User: The target is a lipoate--protein ligase from a Spirochaetaceae bacterium, possibly just one domain, and the binder is an antibody Fv.

Target: MRIETMGKPEGCKLLRVSVELSDPAGSDSLIGWISVRGDFFAVPEEGFEALGKSLSGVRVRDLAEVFETQARKLGIKTLGISGQALQSLIEGNFHGR

Starting design: VH: QVQLKESGPGLVAPSQSLSITCTVSGFSLTKNYVNWVRQPPEKGLEWLGMIDSGGNAFYNSALKSRLSITKDNSKSQVFLKMNSLQTDDTARYYCAMDDSLDFLFYWGQGTLVTVSA VL: NIMMTQSPSSLAVSAGEKVTMSCKSSQSLLDSNLNKNALAWYQQKPGQSPKLLIYWASTRHSGVPDRFTGSGSGTDFTLTINSVQTEDLAVYYCHQNYRGYTFGGGTKLEIK

Modelled complex:
Amino acid sequence: MRIETMGKPEGCKLLRVSVELSDPAGSDSLIGWISVRGDFFAVPEEGFEALGKSLSGVRVRDLAEVFETQARKLGIKTLGISGQALQSLIEGNFHGR
Amino acid sequence: QVQLKESGPGLVAPSQSLSITCTVSGFSLTKNYVNWVRQPPEKGLEWLGMIDSGGNAFYNSALKSRLSITKDNSKSQVFLKMNSLQTDDTARYYCAMDDSLDFLFYWGQGTLVTVSA
Amino acid sequence: NIMMTQSPSSLAVSAGEKVTMSCKSSQSLLDSNLNKNALAWYQQKPGQSPKLLIYWASTRHSGVPDRFTGSGSGTDFTLTINSVQTEDLAVYYCHQNYRGYTFGGGTKLEIK
């Protein structure tokens, strides 16, 4: 199942998120792939692409923890985006906005 | 049921290369990570490296020049290569399943590799 | 790299006694975005592969008895076994996954 959502969480830029989730969609769904667009800052850029790939197989409810853990491992510095922001945007979509 | 099994050469001569295969079942390498850890006889654990679901490999910085971790998702196999072996590389080599937070939830039995002339 | 120091290197206690062992890191393991410490405890019984006991410094893995308690933050961490059982004979390793991923040297627990 493919979900597209958008928002500006506290402390973040406007984020556009596209995500492929296992069925049924919910907090226990596994991420197939995730793509994020916006005017946030993430360096190095090649590291941010690798981070996106490392999120494959992650449960939505674990996204915040995995994002921050893997960003640190990859040496990625971010501004205007966070693991919690991504998780909240995706989970907000589950409750019928 | 999650299982991991290491298969290696047993005995290797000094200065040669080591190749170990971790064969996994009960989980997919496209959605999970695998780590390598070794333990010399009667000594502690040493983390060697890992490969994530996307194929990114990470290494112990002290050993990085000698290590290569790759995988074949379709065969459910992860490969460890280590070059320029010395006698102090004698150890039991483990592969372990990583739940994306780099905590090692499931371990194989390990395979003993002895480096001897 | 982050160095991990465990103490004591070994100890022996009677069944039913309380055991405390220390793990210290050369740098903080606190992820400030998560407010969690990237620290785990592993148990290795004689002749067995290691098993995960505690992750995020204080969260018990599924099936781990509640006599095992992880605590601490930053650079100082403690594993406590409140009433040691005979099956707890093992070497206990701490492991940091903050950066560069290192194990401590281990604490060997023996039961008298």
């Amino acid at each position: 199942m493919r979900i597209e959502t958008m928002g500006k969480p506290e402390g973040c830029k406007l984020l556009r998120v596209s995500v492929e989730l296992s069925d049924p969609a919910g907090s226990d769904s596994l991420i197939g792939w995730i793509s994020v667009r916006g005017d946030f800052f993430a360096v190095p850029e090649e590291g941010f692409e690798a981070l996106g790939k490392s999120l494959s197989g992650v449960r939505v409810r674990d996204l915040a923890e995995v994002f921050e853990t893997q960003a640190r491992k990859l040496g990625i510095k971010t501004l205007g985006i966070s693991g919690q922001a991504l998780q909240s945007l995706i989970e907000g979509n589950f409750h019928g906005r | 049921q999650v299982q991991l099994k290491e298969s290696g050469p047993g005995l290797v001569a000094p200065s040669q290369s080591l190749s170990i295969t971790c064969t996994v079942s009960g989980f997919s390498l496209t959605k999970n990570y695998v780590n390598w850890v070794r333990q010399p006889p009667e000594k502690g654990l040493e983390w060697l490296g890992m490969i994530d679901s996307g194929g990114n490999a990470f290494y112990n910085s002290a050993l990085k020049s000698r290590l290569s971790i790759t995988k074949d998702n379709s065969k459910s196999q992860v490969f460890l290569k280590m070059n320029s072996l010395q006698t102090d590389d004698t150890a039991r080599y483990y592969c372990a399943m990583d739940d994306s937070l780099d905590f090692l939830f499931y371990w194989g039995q390990g395979t003993l590799v002895t480096v001897s002339a | 790299n982050i160095m991990m120091t465990q103490s004591p290197s070994s100890l022996a206690v009677s069944a039913g006694e309380k055991v405390t062992m220390s793990c210290k890191s050369s740098q903080s393991l606190l992820d400030s975005n998560l407010n969690k410490n990237a620290l785990a405890w592993y148990q290795q019984k004689p002749g067995q592969s290691p098993k995960l006991l505690i992750y995020w410094a204080s969260t018990r893995h599924s099936g781990v008895p509640d006599r095992f308690t992880g605590s601490g933050s930053g650079t100082d961490f403690t594993l406590t076994i409140n009433s040691v059982q005979t099956e707890d004979l093992a070497v206990y390793y701490c492991h940091q996954n903050y950066r560069g991923y290192t194990f401590g040297g281990g604490t060997k627990l023996e039961i008298k």

Where does the antibody sit?

Expert: The site spans target helix residues A50, K53 and S54, a loop at S56 to V58, and a helical stretch from A64 to L74. All structures and binding outcomes here are computational estimates, and none is measured. Antibody residues are marked heavy or light and numbered sequentially along each chain.

User: Categorise the first round's edit, heavy D52E: affinity-enhancing, affinity-reducing or affinity-neutral.

Expert: Strongly affinity-reducing, by prediction. Heavy D52 in CDR-H2 rests against target S54, whereas the glutamate variant has no reliable pose. The charge is the same, so the extra length is the likely problem.

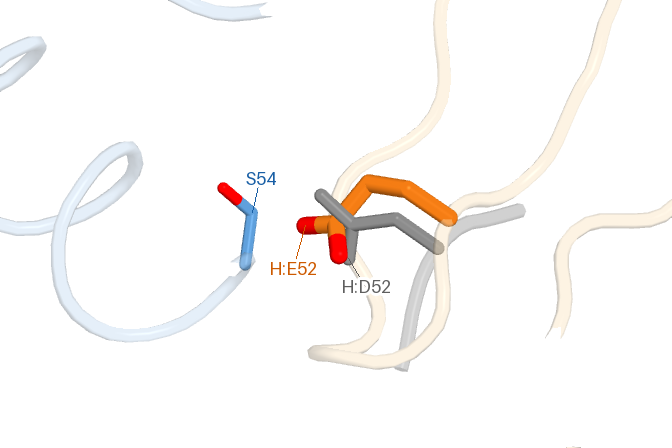
Heavy D52E beside target S54, with the old side chain gray, the new one orange and the target blue. Here and below, any dashes link polar atoms that lie close in one sampled model; some don't hold up in repeat predictions, and the text doesn't count them.

User: Is it true that heavy K31S leaves binding unaffected?

Expert: No, predicted binding rises, and this becomes the working design. Either residue at this CDR-H1 position lies against target G57. Heavy D52 and N56 gain hydrogen bonds to target S54, while heavy T30 loses its backbone bond to target S56 and light W56 eases off target E65. The smaller side chain may let neighbouring CDR-H2 settle better.

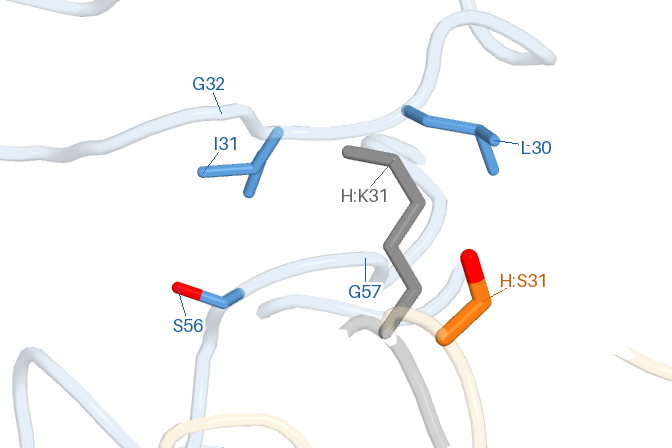
Heavy K31S with target S56, G57 and L30 to G32.

User: What do you expect heavy G54F to do to binding strength?

Expert: Probably weaken it greatly. This CDR-H2 glycine forms a backbone-to-backbone hydrogen bond with target K53. Phenylalanine instead leans on target K53 and S56, and heavy Y33 and D52 lose their hydrogen bonds to target S54. Bulk here seems to disturb a close polar fit.

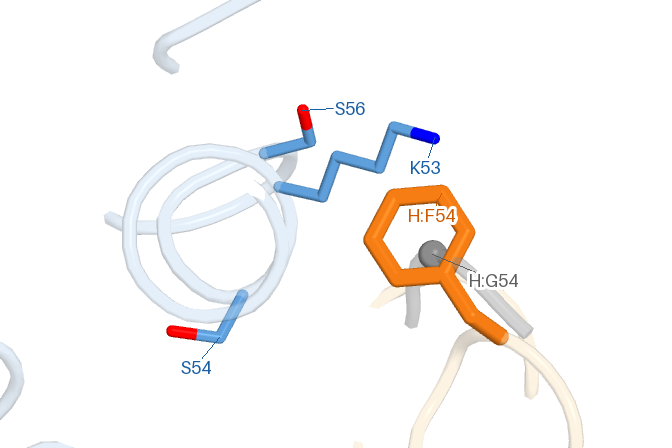
Heavy G54F with target K53, S54 and S56.

User: Predict the consequence of light N97Y for target engagement.

Expert: Probably much weaker engagement. The backbone of light N97 in CDR-L3 hydrogen-bonds to target R72, which tyrosine only grazes. Heavy S100 and D102 also lose their bonds to target Q70, suggesting that the ring unsettles CDR-H3 too.

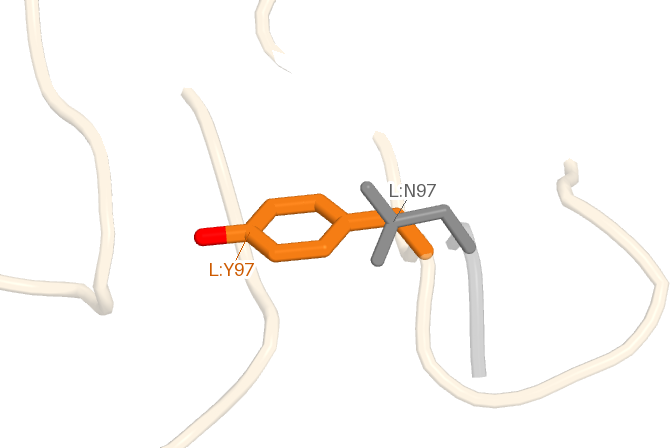
Light N97Y, with no target residue near enough to draw.

User: How would you categorise heavy L101F?

Expert: As sharply affinity-reducing in the prediction. The leucine in CDR-H3 nestles against target E65 and V66, and phenylalanine yields no dependable placement. Both are hydrophobic, so size or shape presumably matters against this helix.

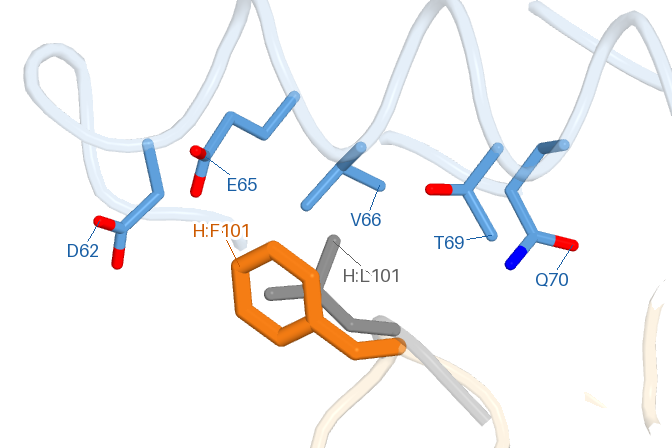
Heavy L101F with target D62, E65, V66, T69 and Q70.

User: Does heavy S53L leave binding as it is?

Expert: No, modelled binding drops steeply. The CDR-H2 serine hydrogen-bonds to the backbone of target S54 and S56. Leucine has no hydroxyl and lies against target G57 and V58 instead, while heavy Y33 and D52 lose their bonds to target S54. The new packing apparently cannot replace that network.

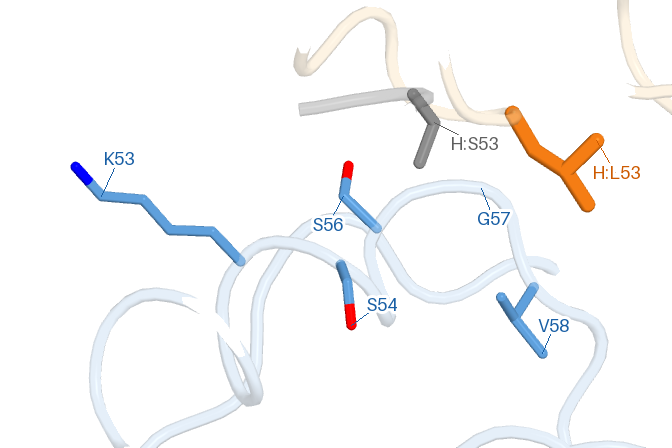
Heavy S53L with target K53, S54 and S56 to V58.

User: What, if anything, should heavy D102W do to binding?

Expert: Probably weaken it a great deal. Heavy D102 in CDR-H3 hydrogen-bonds to target Q70 and forms a salt bridge with target K73. Tryptophan keeps a bond to Q70 but merely rests against K73. Losing the charge pair is a plausible cause, though heavy S100 also loses its bond to target Q70, and light Y101 its contact with K73.

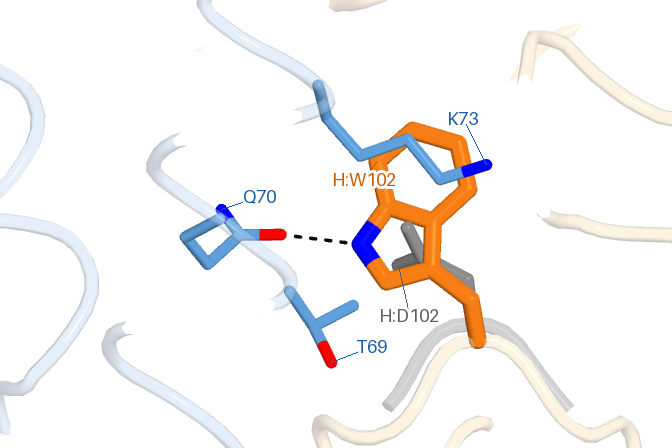
Heavy D102W with target T69, Q70 and K73.

User: Predict how heavy N56H affects engagement.

Expert: Probably weaker engagement. The CDR-H2 asparagine hydrogen-bonds to target S54 and the backbone of target A50, whereas histidine just brushes A50. Heavy D52 and S53 lose bonds to target S54 as well, so the ring seems a poor geometric substitute for the amide.

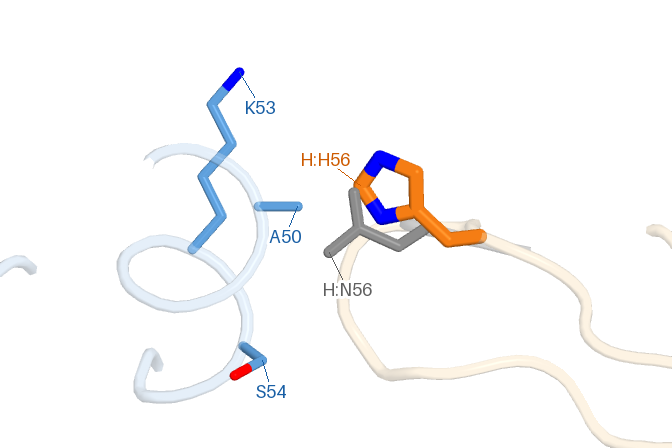
Heavy N56H with target A50, K53 and S54.

User: Is heavy Y33E affinity-enhancing, affinity-reducing or neutral?

Expert: It is computed to be strongly affinity-reducing. The CDR-H1 tyrosine sits against target S54 and Q70 and hydrogen-bonds to the S54 backbone. Glutamate bonds to target Q70 and pairs with target K73, but heavy D52 loses its hold on S54, and heavy S53 its bond to target S56. A new salt bridge appears not to cover those losses.

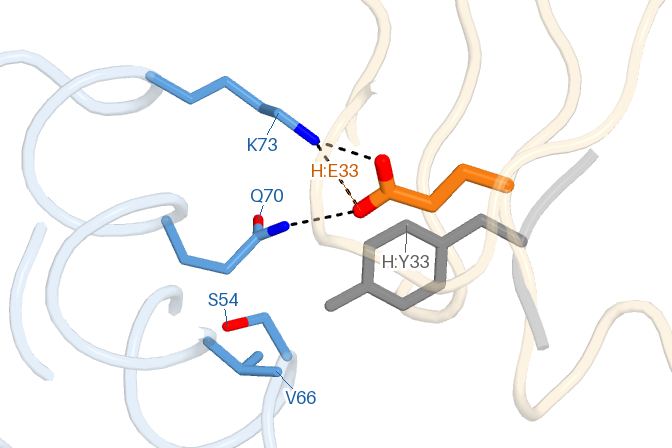
Heavy Y33E with target S54, V66, Q70 and K73.

User: Is it true that heavy F58V makes no difference?

Expert: No, predicted binding falls a long way. The phenylalanine in CDR-H2 covers target K73 and L74, while valine reaches only K73. Heavy D52 and N56 also lose their bonds to target S54. The ring may both supply hydrophobic contact and brace its loop.

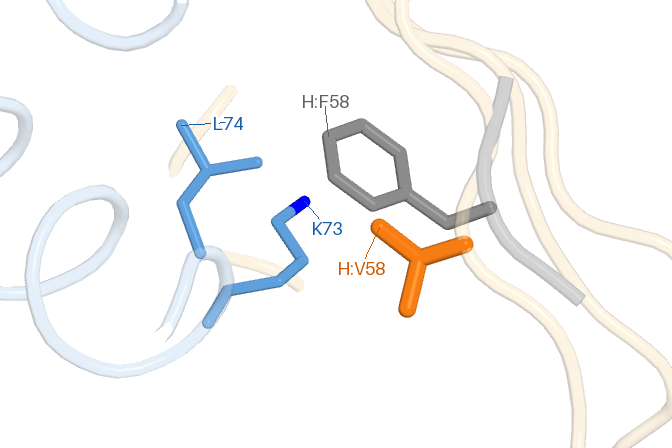
Heavy F58V with target K73 and L74.

User: What would you expect from light L34F?

Expert: Probably far weaker binding. The CDR-L1 leucine lies along target E65 and E68, and the phenylalanine variant cannot be placed with confidence. A rigid ring may not fit there.

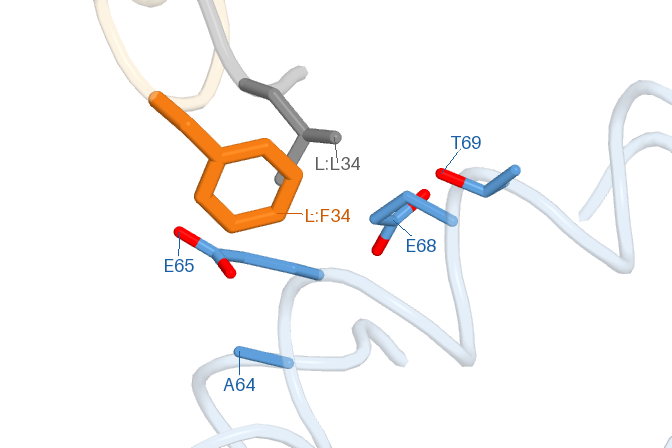
Light L34F with target A64, E65, E68 and T69.

User: Predict what light R99K means for engagement.

Expert: Probably stronger engagement, and the edit joins heavy K31S in the working design. The CDR-L3 arginine only skims target R72, and lysine makes no lasting target contact. The contacts do not explain this gain.

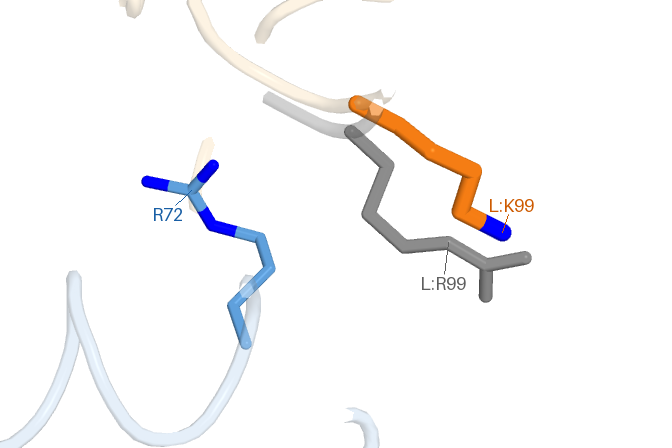
Light R99K with target R72.

User: Categorise light K36Y for this round.

Expert: Heavily affinity-reducing, as modelled. Light K36 in CDR-L1 forms a salt bridge with target E65, and with tyrosine no trustworthy pose emerges. That glutamate likely needs a positive partner.

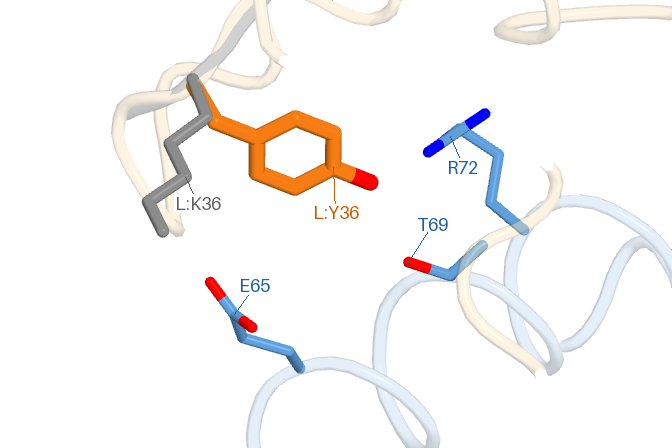
Light K36Y laid onto the earlier design's pose, with target E65, T69 and R72.

User: With light K99 now in place, does light L34F leave binding unaffected?

Expert: No, expected binding again drops sharply. Leucine still contacts target E65 and E68, and phenylalanine again gives no reliable pose. The preference for leucine holds in both backgrounds.

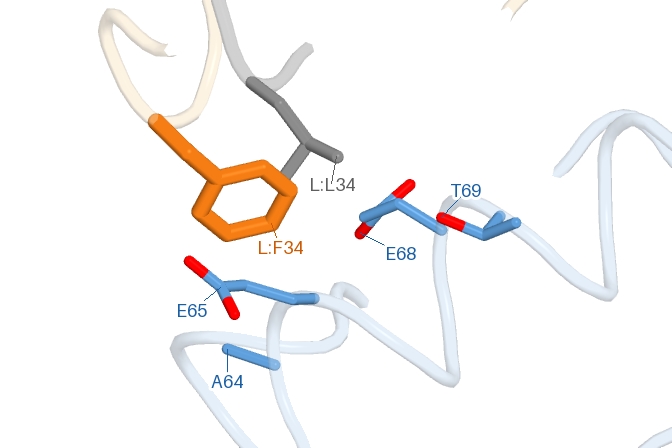
Light L34F with target A64, E65, E68 and T69.

User: What do you expect light W56I to do to binding strength?

Expert: Probably weaken it severely. The CDR-L2 tryptophan has only glancing contact with target E65 and T69, and isoleucine with E65 alone. Light Y101 gains a hydrogen bond to target K73, but heavy G54 loses its bond to target K53, and heavy Y33 and S100 lose packing against target S54 and V66 respectively. The large ring may support the interface indirectly.

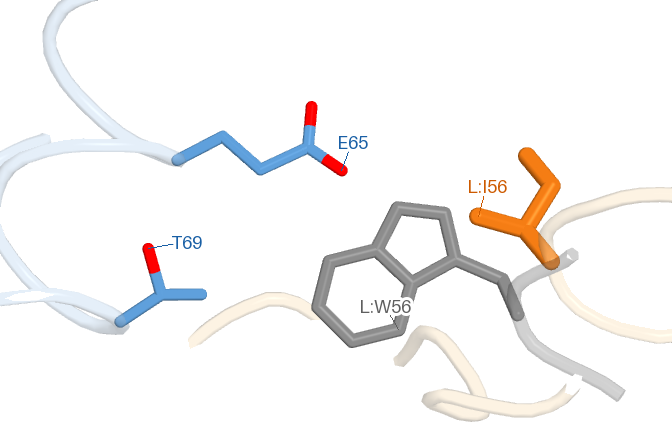
Light W56I with target E65 and T69.

User: Predict the consequence of heavy F58A.

Expert: Probably much weaker engagement. Alanine removes the ring that covers target K73 and L74, and no convincing pose remains. Together with the valine round, this suggests the position needs a large side chain.

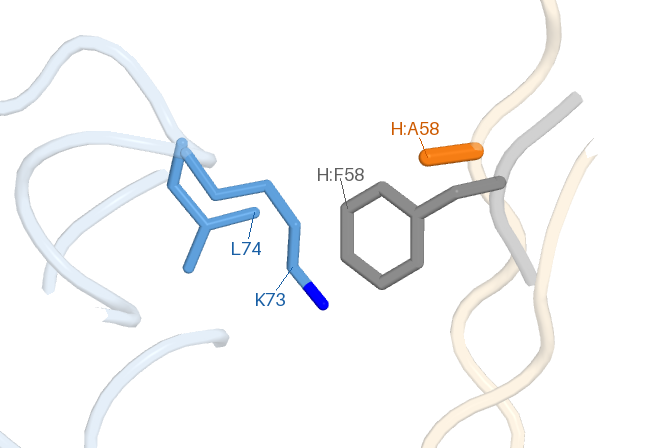
Heavy F58A with target K73 and L74.

User: Which category does heavy D102K fall into?

Expert: Strongly affinity-reducing, by prediction. Aspartate bonds to target Q70 and pairs with target K73, whereas the lysine variant has no dependable placement. Repulsion from K73 is plausible, and both lysine and tryptophan remove the negative charge that seems to matter here.

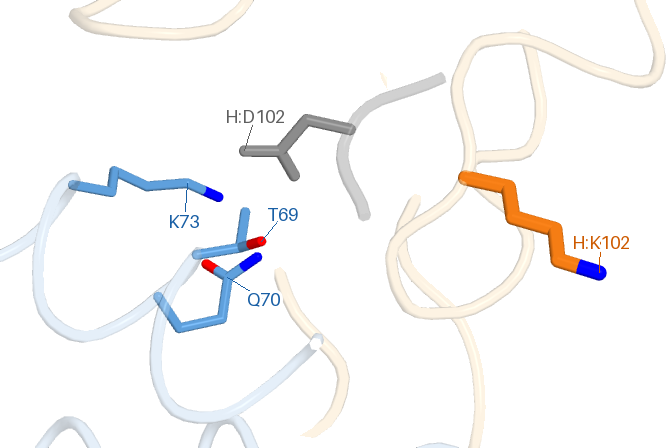
Heavy D102K laid onto the earlier design's pose, with target T69, Q70 and K73.

User: Which design is best overall?

Expert: The one carrying heavy K31S and light R99K. Its predicted binding is far better than the starting design's, with moderate confidence in the modelled interface.

Final design: VH: QVQLKESGPGLVAPSQSLSITCTVSGFSLTSNYVNWVRQPPEKGLEWLGMIDSGGNAFYNSALKSRLSITKDNSKSQVFLKMNSLQTDDTARYYCAMDDSLDFLFYWGQGTLVTVSA VL: NIMMTQSPSSLAVSAGEKVTMSCKSSQSLLDSNLNKNALAWYQQKPGQSPKLLIYWASTRHSGVPDRFTGSGSGTDFTLTINSVQTEDLAVYYCHQNYKGYTFGGGTKLEIK

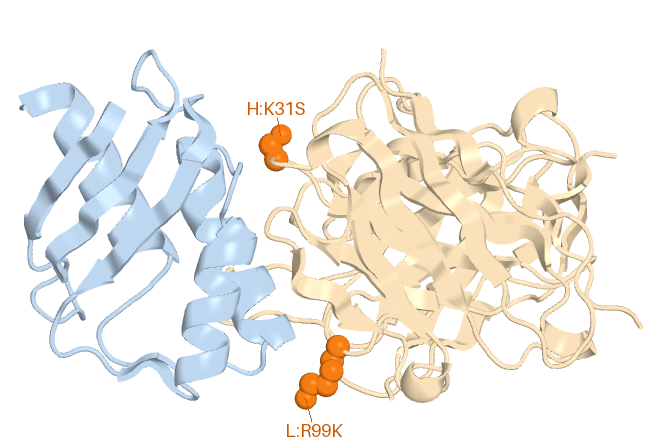
The whole final complex, with the target pale blue, the binder pale orange and side chains that differ from the start as orange spheres.

User: What does this target want from a binder?

Expert: The predictions favor a close hydrogen-bond network around target S54, built from tyrosine at heavy 33 and the compact heavy D52, S53, G54 and N56, with serine preferred to lysine at heavy 31.

Along the helix, they favor complementary charges: heavy D102 facing target K73 and light K36 facing target E65. Light D31 likewise pairs with target R72, though no round tests it. Packing comes from the heavy F58 ring over target K73 and L74, and from leucines at heavy 101 and light 34 around target E65. Light N97 and W56 appear to support the fit, and lysine is preferred to arginine at light 99 for unclear reasons.

The predictions argue against enlarging the compact CDR-H2 residues, replacing those leucines or light N97 with aromatics, shrinking heavy Y33, heavy F58 or light W56, and giving up either tested salt bridge.